Replacements at the interface of a nanobody with a putative ring-cleaving dioxygenase

An arginine on a β-strand, flanked by a tyrosine and a phenylalanine, was the most distinctive residue of the site on the target, a putative ring-cleaving dioxygenase. All structures and outcomes described here came from computation, and no affinity was measured.

Target sequence: MGKVLVPHFGVHLSAPEFAALKQRLNDQNISYVDEPYIRFKGSDFEQETFFIADPAGNILEIKTMKHPEKLFD

Starting nanobody sequence: DVQLVESGGGLVQPGGSLRLSCAASGRISSKSTYGWFRQAPGKAREFVVAIYSDGSTDDAVSLEGRFTISRDNAKNTVYLQINSLRPEDTAVYYCASTESPYPYPPEQLRNADYWGQGTLVTVSS

Predicted structure:
Amino acid sequence: MGKVLVPHFGVHLSAPEFAALKQRLNDQNISYVDEPYIRFKGSDFEQETFFIADPAGNILEIKTMKHPEKLFD
Amino acid sequence: DVQLVESGGGLVQPGGSLRLSCAASGRISSKSTYGWFRQAPGKAREFVVAIYSDGSTDDAVSLEGRFTISRDNAKNTVYLQINSLRPEDTAVYYCASTESPYPYPPEQLRNADYWGQGTLVTVSS
């Protein structure tokens, strides 16, 4: 269903791109599906993540990794 | 089954600090994930922080790092340190746990297997 059970697309952005997107969403009053949170804080996989819906209703996971070199282990 | 009992809530002044405890008992797994949620009057229950068995955490960004979770596996107890308290932090704080050894997104922890009764934190003006 429309939970983790439903597929979603993940997009990794650089830290500056991630911050810029957050600012654009906030400036345009676009609501998050899930508001930003830090995941795996204190590990090599620490990241900030939020979820939004595109105009067609697809759920997108937007994330930025503190240590991006860990994306392709 | 697992029982969770929160304690440490109370009345605090703005800018103050408070430490909540969540004592776990029963069939406890060392690989369980624990989290804290809170519910202010008239609002939906919201995610605060979670801690995984490896000690890493998930933290709500909107809380600006004022909430720190820790665990003491020897005592089967999870703690929530709340600093720089503000009136909007007034809520019932709930401890939750799941037996999954793998990290879950914070929204899935809101459907955790076990919940405590909650402890009230009131921040006065």
């Amino acid at each position: 269903m429309g939970k983790v059970l439903v597929p979603h697309f993940g997009v990794h952005l650089s830290a500056p791109e991630f911050a810029a997107l957050k600012q654009r969403l906030n400036d345009q009053n676009i609501s998050y599906v899930d508001e930003p949170y830090i995941r795996f804080k204190g590990s090599d996989f620490e990241q900030e993540t939020f979820f939004i819906a595109d105009p067609a209703g697809n759920i997108l996971e937007i994330k930025t990794m503190k240590h991006p070199e860990k994306l392709f282990d | 089954d697992v029982q969770l009992v929160e304690s440490g809530g109370g009345l605090v002044q703005p800018g103050g600090s408070l430490r909540l405890s969540c004592a776990a008992s029963g069939r406890i797994s060392s690989k369980s994930t624990y989290g804290w949620f809170r519910q202010a009057p008239g609002k939906a229950r919201e995610f605060v922080v979670a801690i995984y068995s490896d000690g890493s955490t998930d933290d709500a960004v909107s809380l600006e790092g004022r909430f720190t979770i820790s665990r003491d596996n020897a005592k089967n107890t999870v703690y929530l340190q709340i600093n720089s308290l503000r009136p909007e932090d007034t809520a019932v704080y709930y401890c939750a746990s799941t037996e999954s050894p793998y990290p879950y997104p914070p929204e899935q922890l809101r459907n955790a297997d076990y919940w405590g009764q909650g402890t009230l934190v009131t921040v006065s003006s």

Residues were numbered sequentially along each chain, not by an antibody scheme. In the starting model, binder residues 57, 59 and 61 formed backbone hydrogen bonds along the target segment from Pro36 to Lys41. The arginine, target Arg39, was contacted by Tyr52 and Asp58 of CDR2 and by the backbone of Tyr104 in CDR3. Each mutant was made from, and compared with, the best design so far, termed the template.

(1) In the Tyr52→Thr + Asp58→Leu mutant, recognition of the target was predicted to be poorer. In the template, Tyr52 had hydrogen-bonded to target Arg39 and rested against Phe40, while Asp58 had formed a salt bridge with Arg39 and a hydrogen bond to the Phe40 backbone. The mutant could not be placed reliably on the target. Threonine has less reach than tyrosine and leucine has no charge, so either CDR2 replacement could have been responsible.

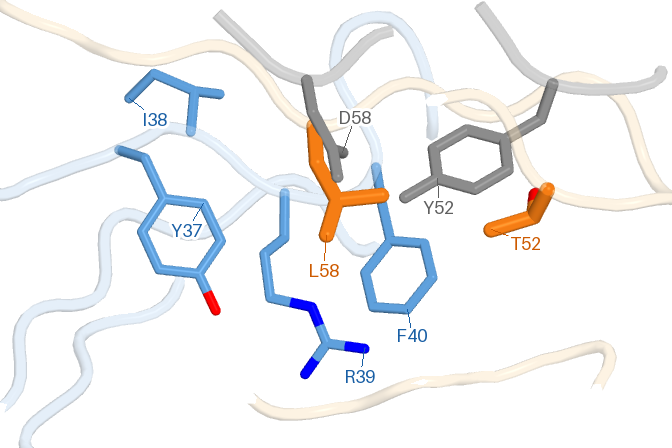
Tyr52→Thr + Asp58→Leu near target Tyr37, Ile38, Arg39 and Phe40, with old side chains in gray, new ones in orange and target residues in blue. Here and below, any dashes link polar atoms that lie close in one sampled model; a bond that most other predictions lack is treated as absent in the text.

(2) The Thr57→Tyr replacement was predicted to reduce affinity for the target. This CDR2 threonine had paired its backbone with that of target Phe40 and Lys41, whereas the mutant yielded no trustworthy model of the complex. Tyrosine offers the same backbone groups, so the contacts alone did not explain the result. A small, β-branched side chain may have suited the close pairing better than a bulky ring.

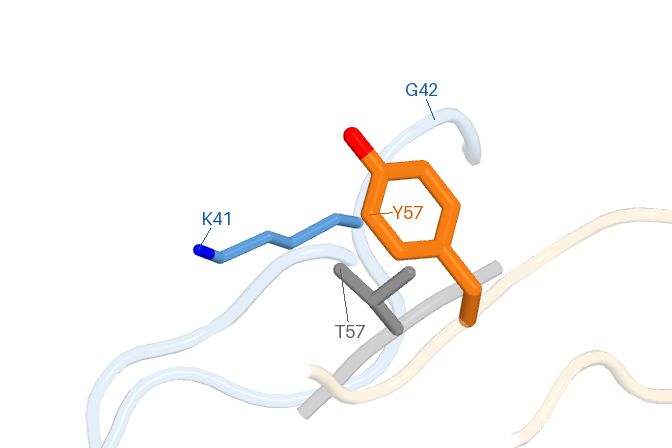
Thr57→Tyr beside target Lys41 and Gly42.

(3) Against the template, Glu107→Arg was predicted to make the nanobody a far better binder. The CDR3 glutamate had lain against target Asp34, placing like charges together, and arginine formed a salt bridge there instead. Elsewhere, framework Phe47 came to rest on target Tyr37, the Tyr102 backbone hydrogen-bonded to target Arg39, and Tyr104 reached target Phe51. Turning repulsion into attraction probably let the loop settle more closely. This mutant became the template.

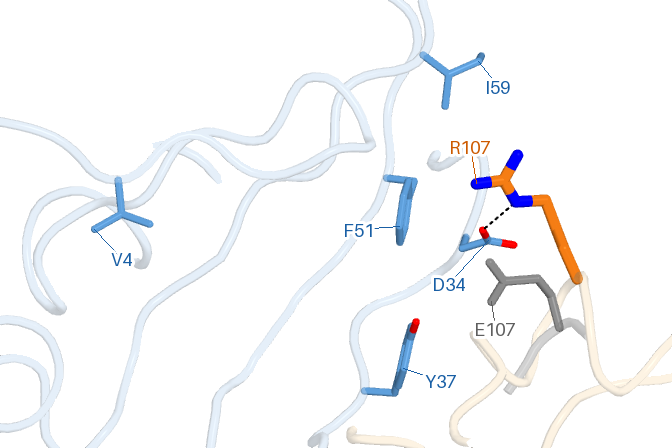
Glu107→Arg with target Asp34, Tyr37 and Phe51.

(4) In simulations of the complex, the Arg107→Phe mutant was predicted to bind far less favorably than the template. The salt bridge to target Asp34 disappeared, and the phenylalanine found no lasting partner. The binder shifted, drawing Tyr52 and Tyr102 away from target Phe40 and breaking the Tyr102 backbone bond to Arg39. New packing of Pro106 on target Arg39 and Phe51, and of Asp59 on target Lys41, did not compensate. Since a neutral ring also avoids repulsion, the positive charge itself appeared to matter.

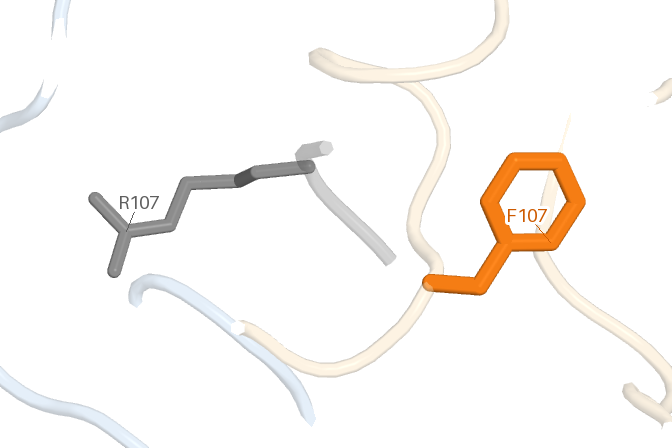
Arg107→Phe, with the old binder laid onto the new pose and no target residue near enough to be drawn.

(5) In the Pro106→His mutant, predicted recognition of the target was poorer. Like the CDR3 proline, histidine lay against target Asp34 and Tyr37, and it added a hydrogen bond to Asp34. However, binder Phe47 lost touch with target Tyr37, and the Tyr102 backbone lost its bond to target Arg39. The local contacts did not account for the decline, which may have arisen from these more distant losses.

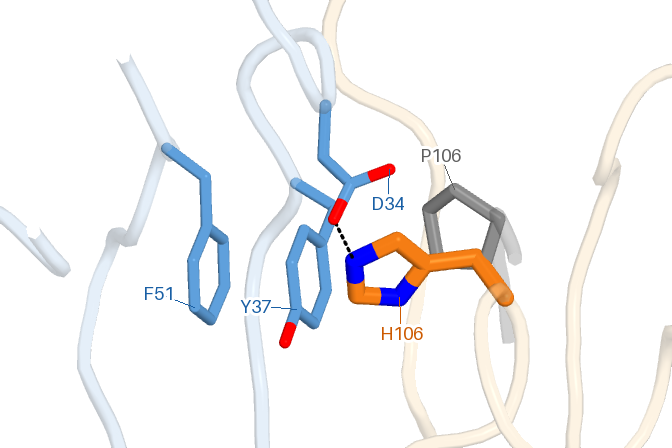
Pro106→His with target Asp34, Tyr37 and Phe51.

(6) The Tyr52→Trp replacement lowered the computed affinity for the target. Tryptophan preserved the packing of this CDR2 position on target Phe40 but not its hydrogen bond to Arg39. Binder Tyr102 also lost hold of both residues, and Pro106 left target Asp34. The tyrosine hydroxyl can accept a hydrogen bond from arginine, whereas the indole nitrogen is a donor, so aromatic character alone seemed insufficient here.

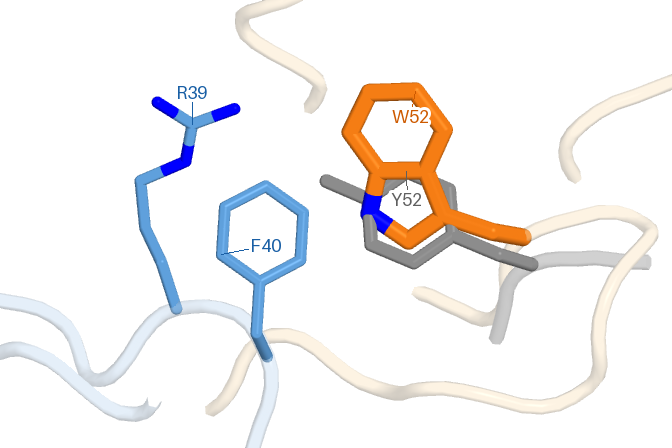
Tyr52→Trp beside target Arg39 and Phe40.

(7) Relative to the template, Asp58→Leu + Pro105→Asp was predicted to leave a far poorer binder. Asp58 of CDR2 had engaged target Tyr37, Arg39 and the Phe40 backbone, and Pro105 of CDR3 had rested on Tyr37. No dependable binding arrangement emerged for the mutant. It lacked the charged partner of Arg39 at position 58 and carried an acid where a nonpolar ring had met the target tyrosine. Both changes were plausibly harmful, but their effects could not be separated.

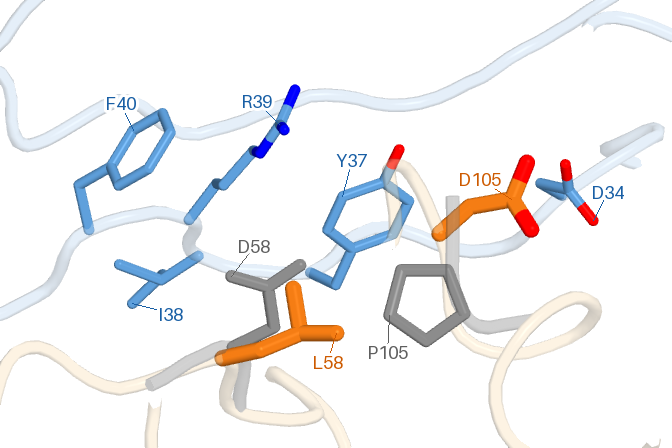
Asp58→Leu + Pro105→Asp near target Asp34, Tyr37, Arg39 and Phe40.

(8) In the modelled complex, the Tyr104→Trp mutant was expected to bind less favorably than the template. The CDR3 tyrosine had nestled among target His8, Arg39, Phe51 and Glu61 and had hydrogen-bonded to Arg39. Tryptophan retained only the packing against Arg39. The larger ring system probably could not occupy the same niche, so its extra bulk brought less contact.

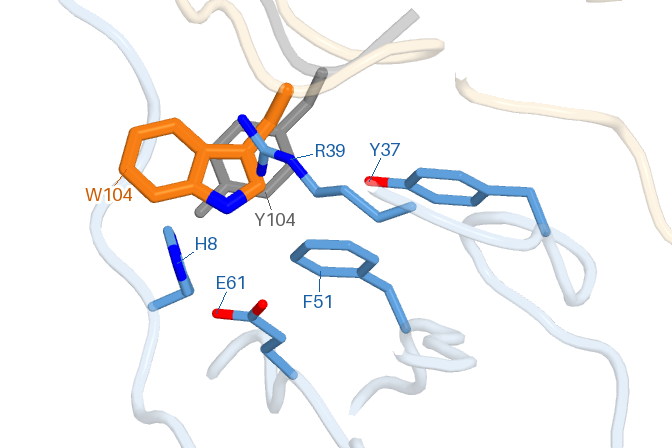
Tyr104→Trp among target His8, Arg39, Phe51 and Glu61.

(9) In the Asp58→Glu mutant, recognition of the target was computed to be much poorer. Glutamate kept the salt bridge to target Arg39 and the packing on Tyr37 and Arg39, but lost the hydrogen bond to the Phe40 backbone. Binder Phe47, Tyr102 and Tyr104 lost contacts with target Tyr37, Arg39 and Phe51, respectively, although Asp59 gained packing on target Lys41 and Pro106 on target Phe51. Charge was therefore not enough, and the shorter aspartate appeared to have the length needed to engage the arginine and the backbone together.

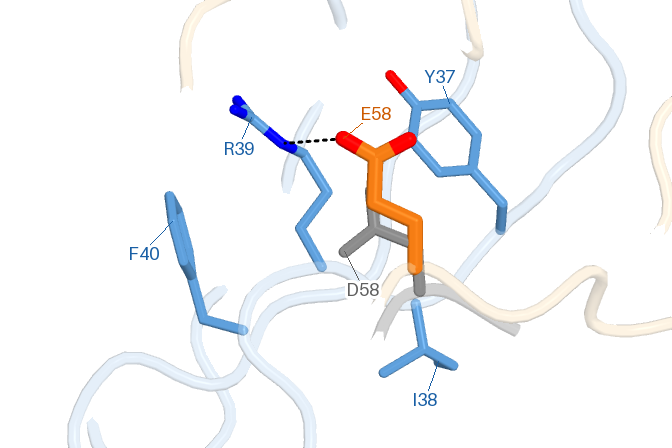
Asp58→Glu with target Tyr37, Ile38, Arg39 and Phe40.

(10) The Tyr52→Trp + Tyr102→Gly replacements were predicted to reduce affinity greatly. Both tyrosines had packed against target Phe40 and hydrogen-bonded to Arg39, Tyr102 of CDR3 doing so through its backbone. Neither new residue maintained contact with the target. In addition, Tyr104 parted from target His8 and Pro106 from target Asp34. Tyr52→Trp alone had cost less on the same template, suggesting that glycine added to the loss, perhaps by removing a ring and loosening the loop.

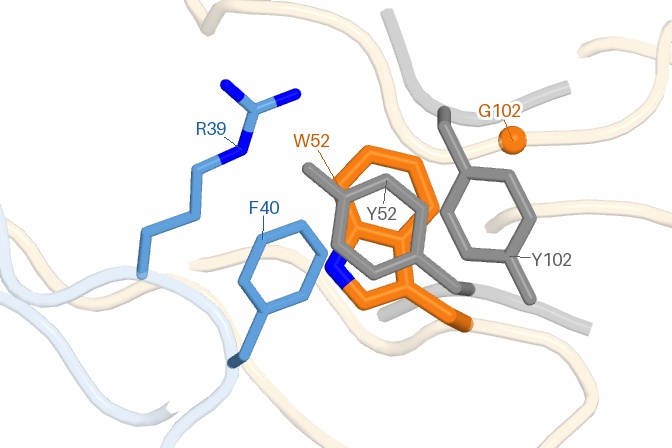
Tyr52→Trp + Tyr102→Gly near target Arg39 and Phe40.

(11) Against the template, Tyr104→Pro was expected to give a poorer binder. Proline merely grazed target Arg39, giving up the tyrosine's hydrogen bond and its contacts with target His8, Phe51 and Glu61. Binder Pro103 gained packing on target Phe40, but Tyr52 and Tyr102 lost their bonds to Arg39, and Phe47 left target Tyr37. Proline was probably too short to fill the niche and may also have altered the course of CDR3.

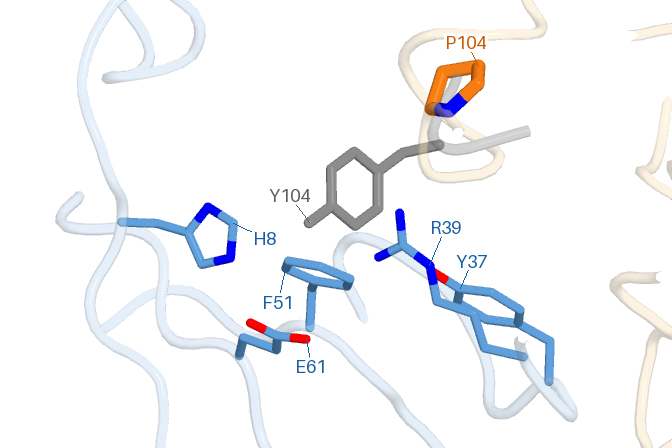
Tyr104→Pro among target His8, Arg39, Phe51 and Glu61.

(12) In simulations, the Asp59→Ile + Pro106→Tyr mutant was predicted to bind more favorably than the template. In CDR2, isoleucine kept the backbone pairing with target Ile38 and added nonpolar packing against it. The salt bridge from Asp59 to target Lys41 was lost, but framework Glu64 took over that role. In CDR3, Tyr106 lay on target Asp34 and Tyr37 as proline had, and Gln108 newly reached target Leu5. Added packing without loss of a partner for Lys41 offered a plausible explanation, although neither replacement was tested alone. Both were carried into the new template.

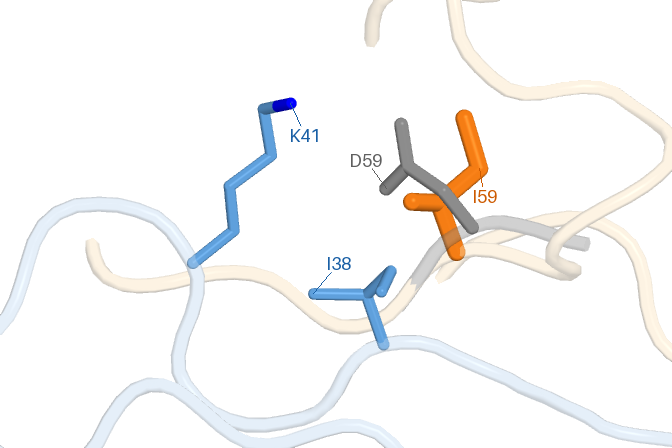
Asp59→Ile beside target Ile38 and Lys41.

(13) In the Tyr104→Phe mutant, recognition of the target was predicted to be poorer. In this template, Tyr104 had packed among target Leu5, Arg39, Phe51 and Glu61 and hydrogen-bonded to Glu61. Phenylalanine only brushed Arg39, while the Tyr102 backbone lost its bond to that residue and Pro105 left target Tyr37. Because only a hydroxyl had been removed, that group probably anchored the ring in its niche.

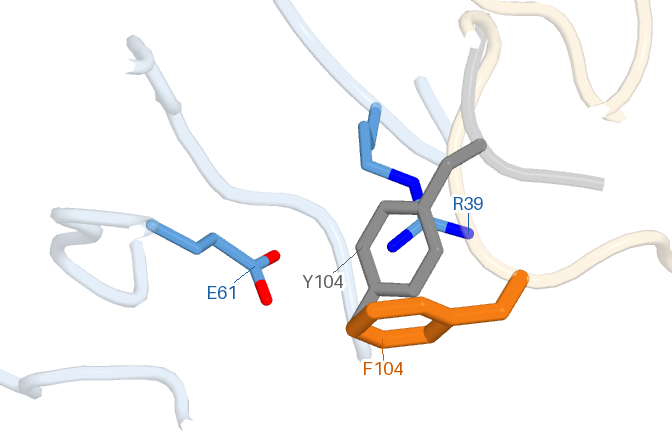
Tyr104→Phe near target Arg39 and Glu61, with the old binder laid onto the new pose.

(14) The Asp58→Tyr + Tyr104→Phe replacements sharply reduced the predicted affinity. They removed the carboxylate that had engaged target Arg39 and the Phe40 backbone, along with the hydroxyl that had been available to target Glu61. No credible model of the complex was obtained. Tyr104→Phe alone had been less damaging, which implied a further penalty from a bulky, uncharged residue at position 58.

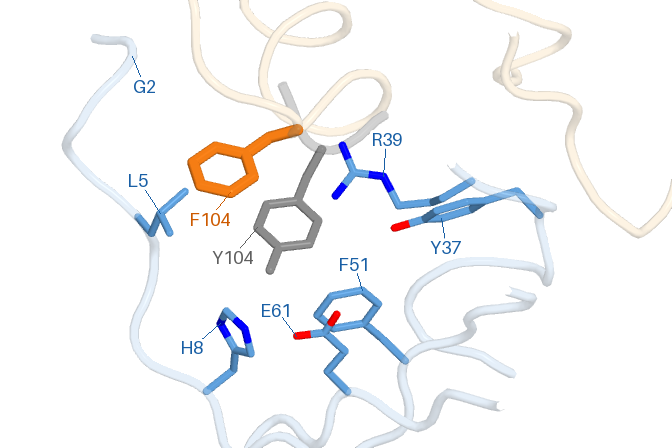
Tyr104→Phe near target Leu5, Arg39, Phe51 and Glu61, with the mutant laid onto the earlier design's pose.

(15) Compared with the template, Tyr102→Phe + Pro103→Ile was predicted to leave a much poorer binder. Both CDR3 residues had hydrogen-bonded to target Arg39 through their backbones, and Tyr102 had also rested on Phe40. Ile103 kept its bond, but Phe102 made no persistent contact, and new packing of Tyr106 on target Glu35 did not offset the loss. The missing hydroxyl, the loss of proline's rigidity, or both may have unsettled the loop.

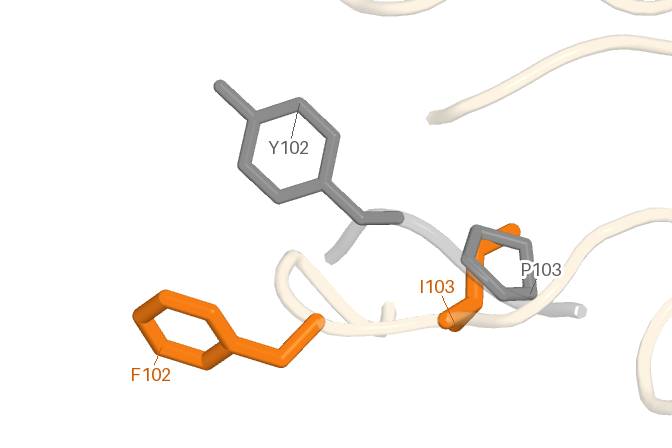
Tyr102→Phe + Pro103→Ile, with the old binder laid onto the new pose and no target residue within drawing range.

(16) In the simulated complex, the Asp58→Trp + Tyr104→Glu mutant was computed to bind far less favorably than the template. Trp58 lay on target Tyr37 and Arg39 without the aspartate's salt bridge or hydrogen bond. Glu104 formed its own salt bridge to Arg39 but gave up the tyrosine's contacts with target Leu5, Phe51 and Glu61. Binder Phe47, Tyr102 and Gln108 also lost contacts with target Tyr37, Arg39 and Leu5, respectively. Supplying the negative charge from another position apparently could not make up for these losses, though neither replacement was isolated.

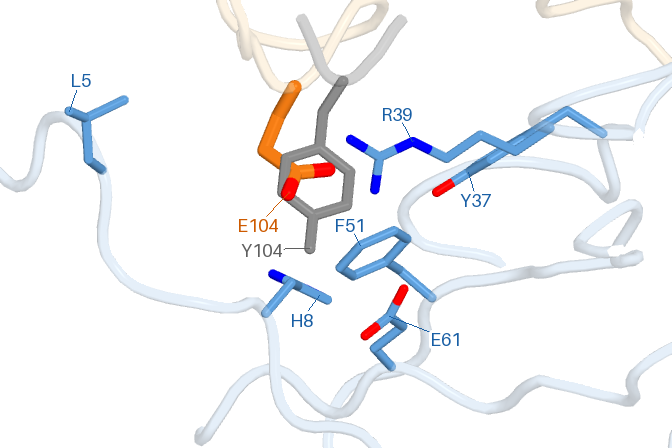
Tyr104→Glu among target Leu5, Arg39, Phe51 and Glu61.

The best design overall was mutant 12, which differed from the start by Asp59→Ile + Pro106→Tyr + Glu107→Arg. Its interface was modelled with confidence, and it was predicted to bind far better than the starting nanobody.

Final nanobody sequence: DVQLVESGGGLVQPGGSLRLSCAASGRISSKSTYGWFRQAPGKAREFVVAIYSDGSTDIAVSLEGRFTISRDNAKNTVYLQINSLRPEDTAVYYCASTESPYPYPYRQLRNADYWGQGTLVTVSS

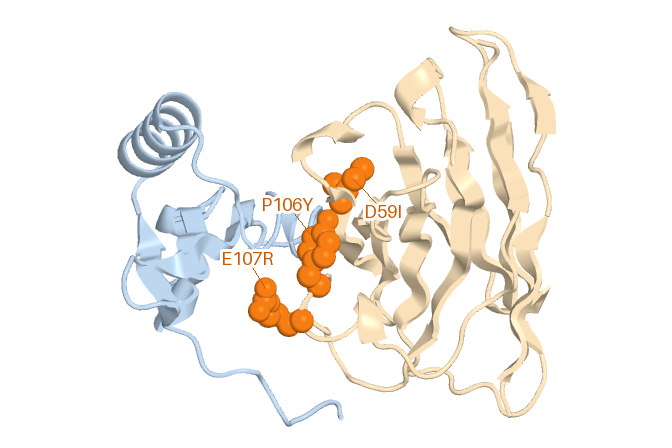
The whole final complex, with the target in pale blue, the binder in pale orange and the side chains that differ from the start as orange spheres.

The predictions favored a binder that paired its backbone with the target from Pro36 to Lys41, through Thr57, Ile59 and Val61, and closely surrounded target Arg39 and Phe40. That called for a short acid at binder position 58, tyrosine at 52, and the Tyr102 and Pro103 segment presenting its backbone to the arginine. Position 104 favored tyrosine, with its ring against target Leu5 and Phe51 and its hydroxyl available to target Glu61. Opposite target Asp34, position 107 favored the positive charge of arginine. Isoleucine at 59 and tyrosine at 106 were favored as a pair, packing on target Ile38 and Tyr37 while binder Glu64 met target Lys41.

The predictions argued against an acid or a nonpolar ring at 107, a bulky ring at 57, histidine at 106, and every alternative tried at 52, 58, 102 and 104, although several of those were tested only in combination. Even conservative replacements, such as Asp58→Glu and Tyr104→Phe, were disfavored, suggesting that the surroundings of target Arg39 required precise side-chain length and hydrogen-bond geometry as well as matching charge.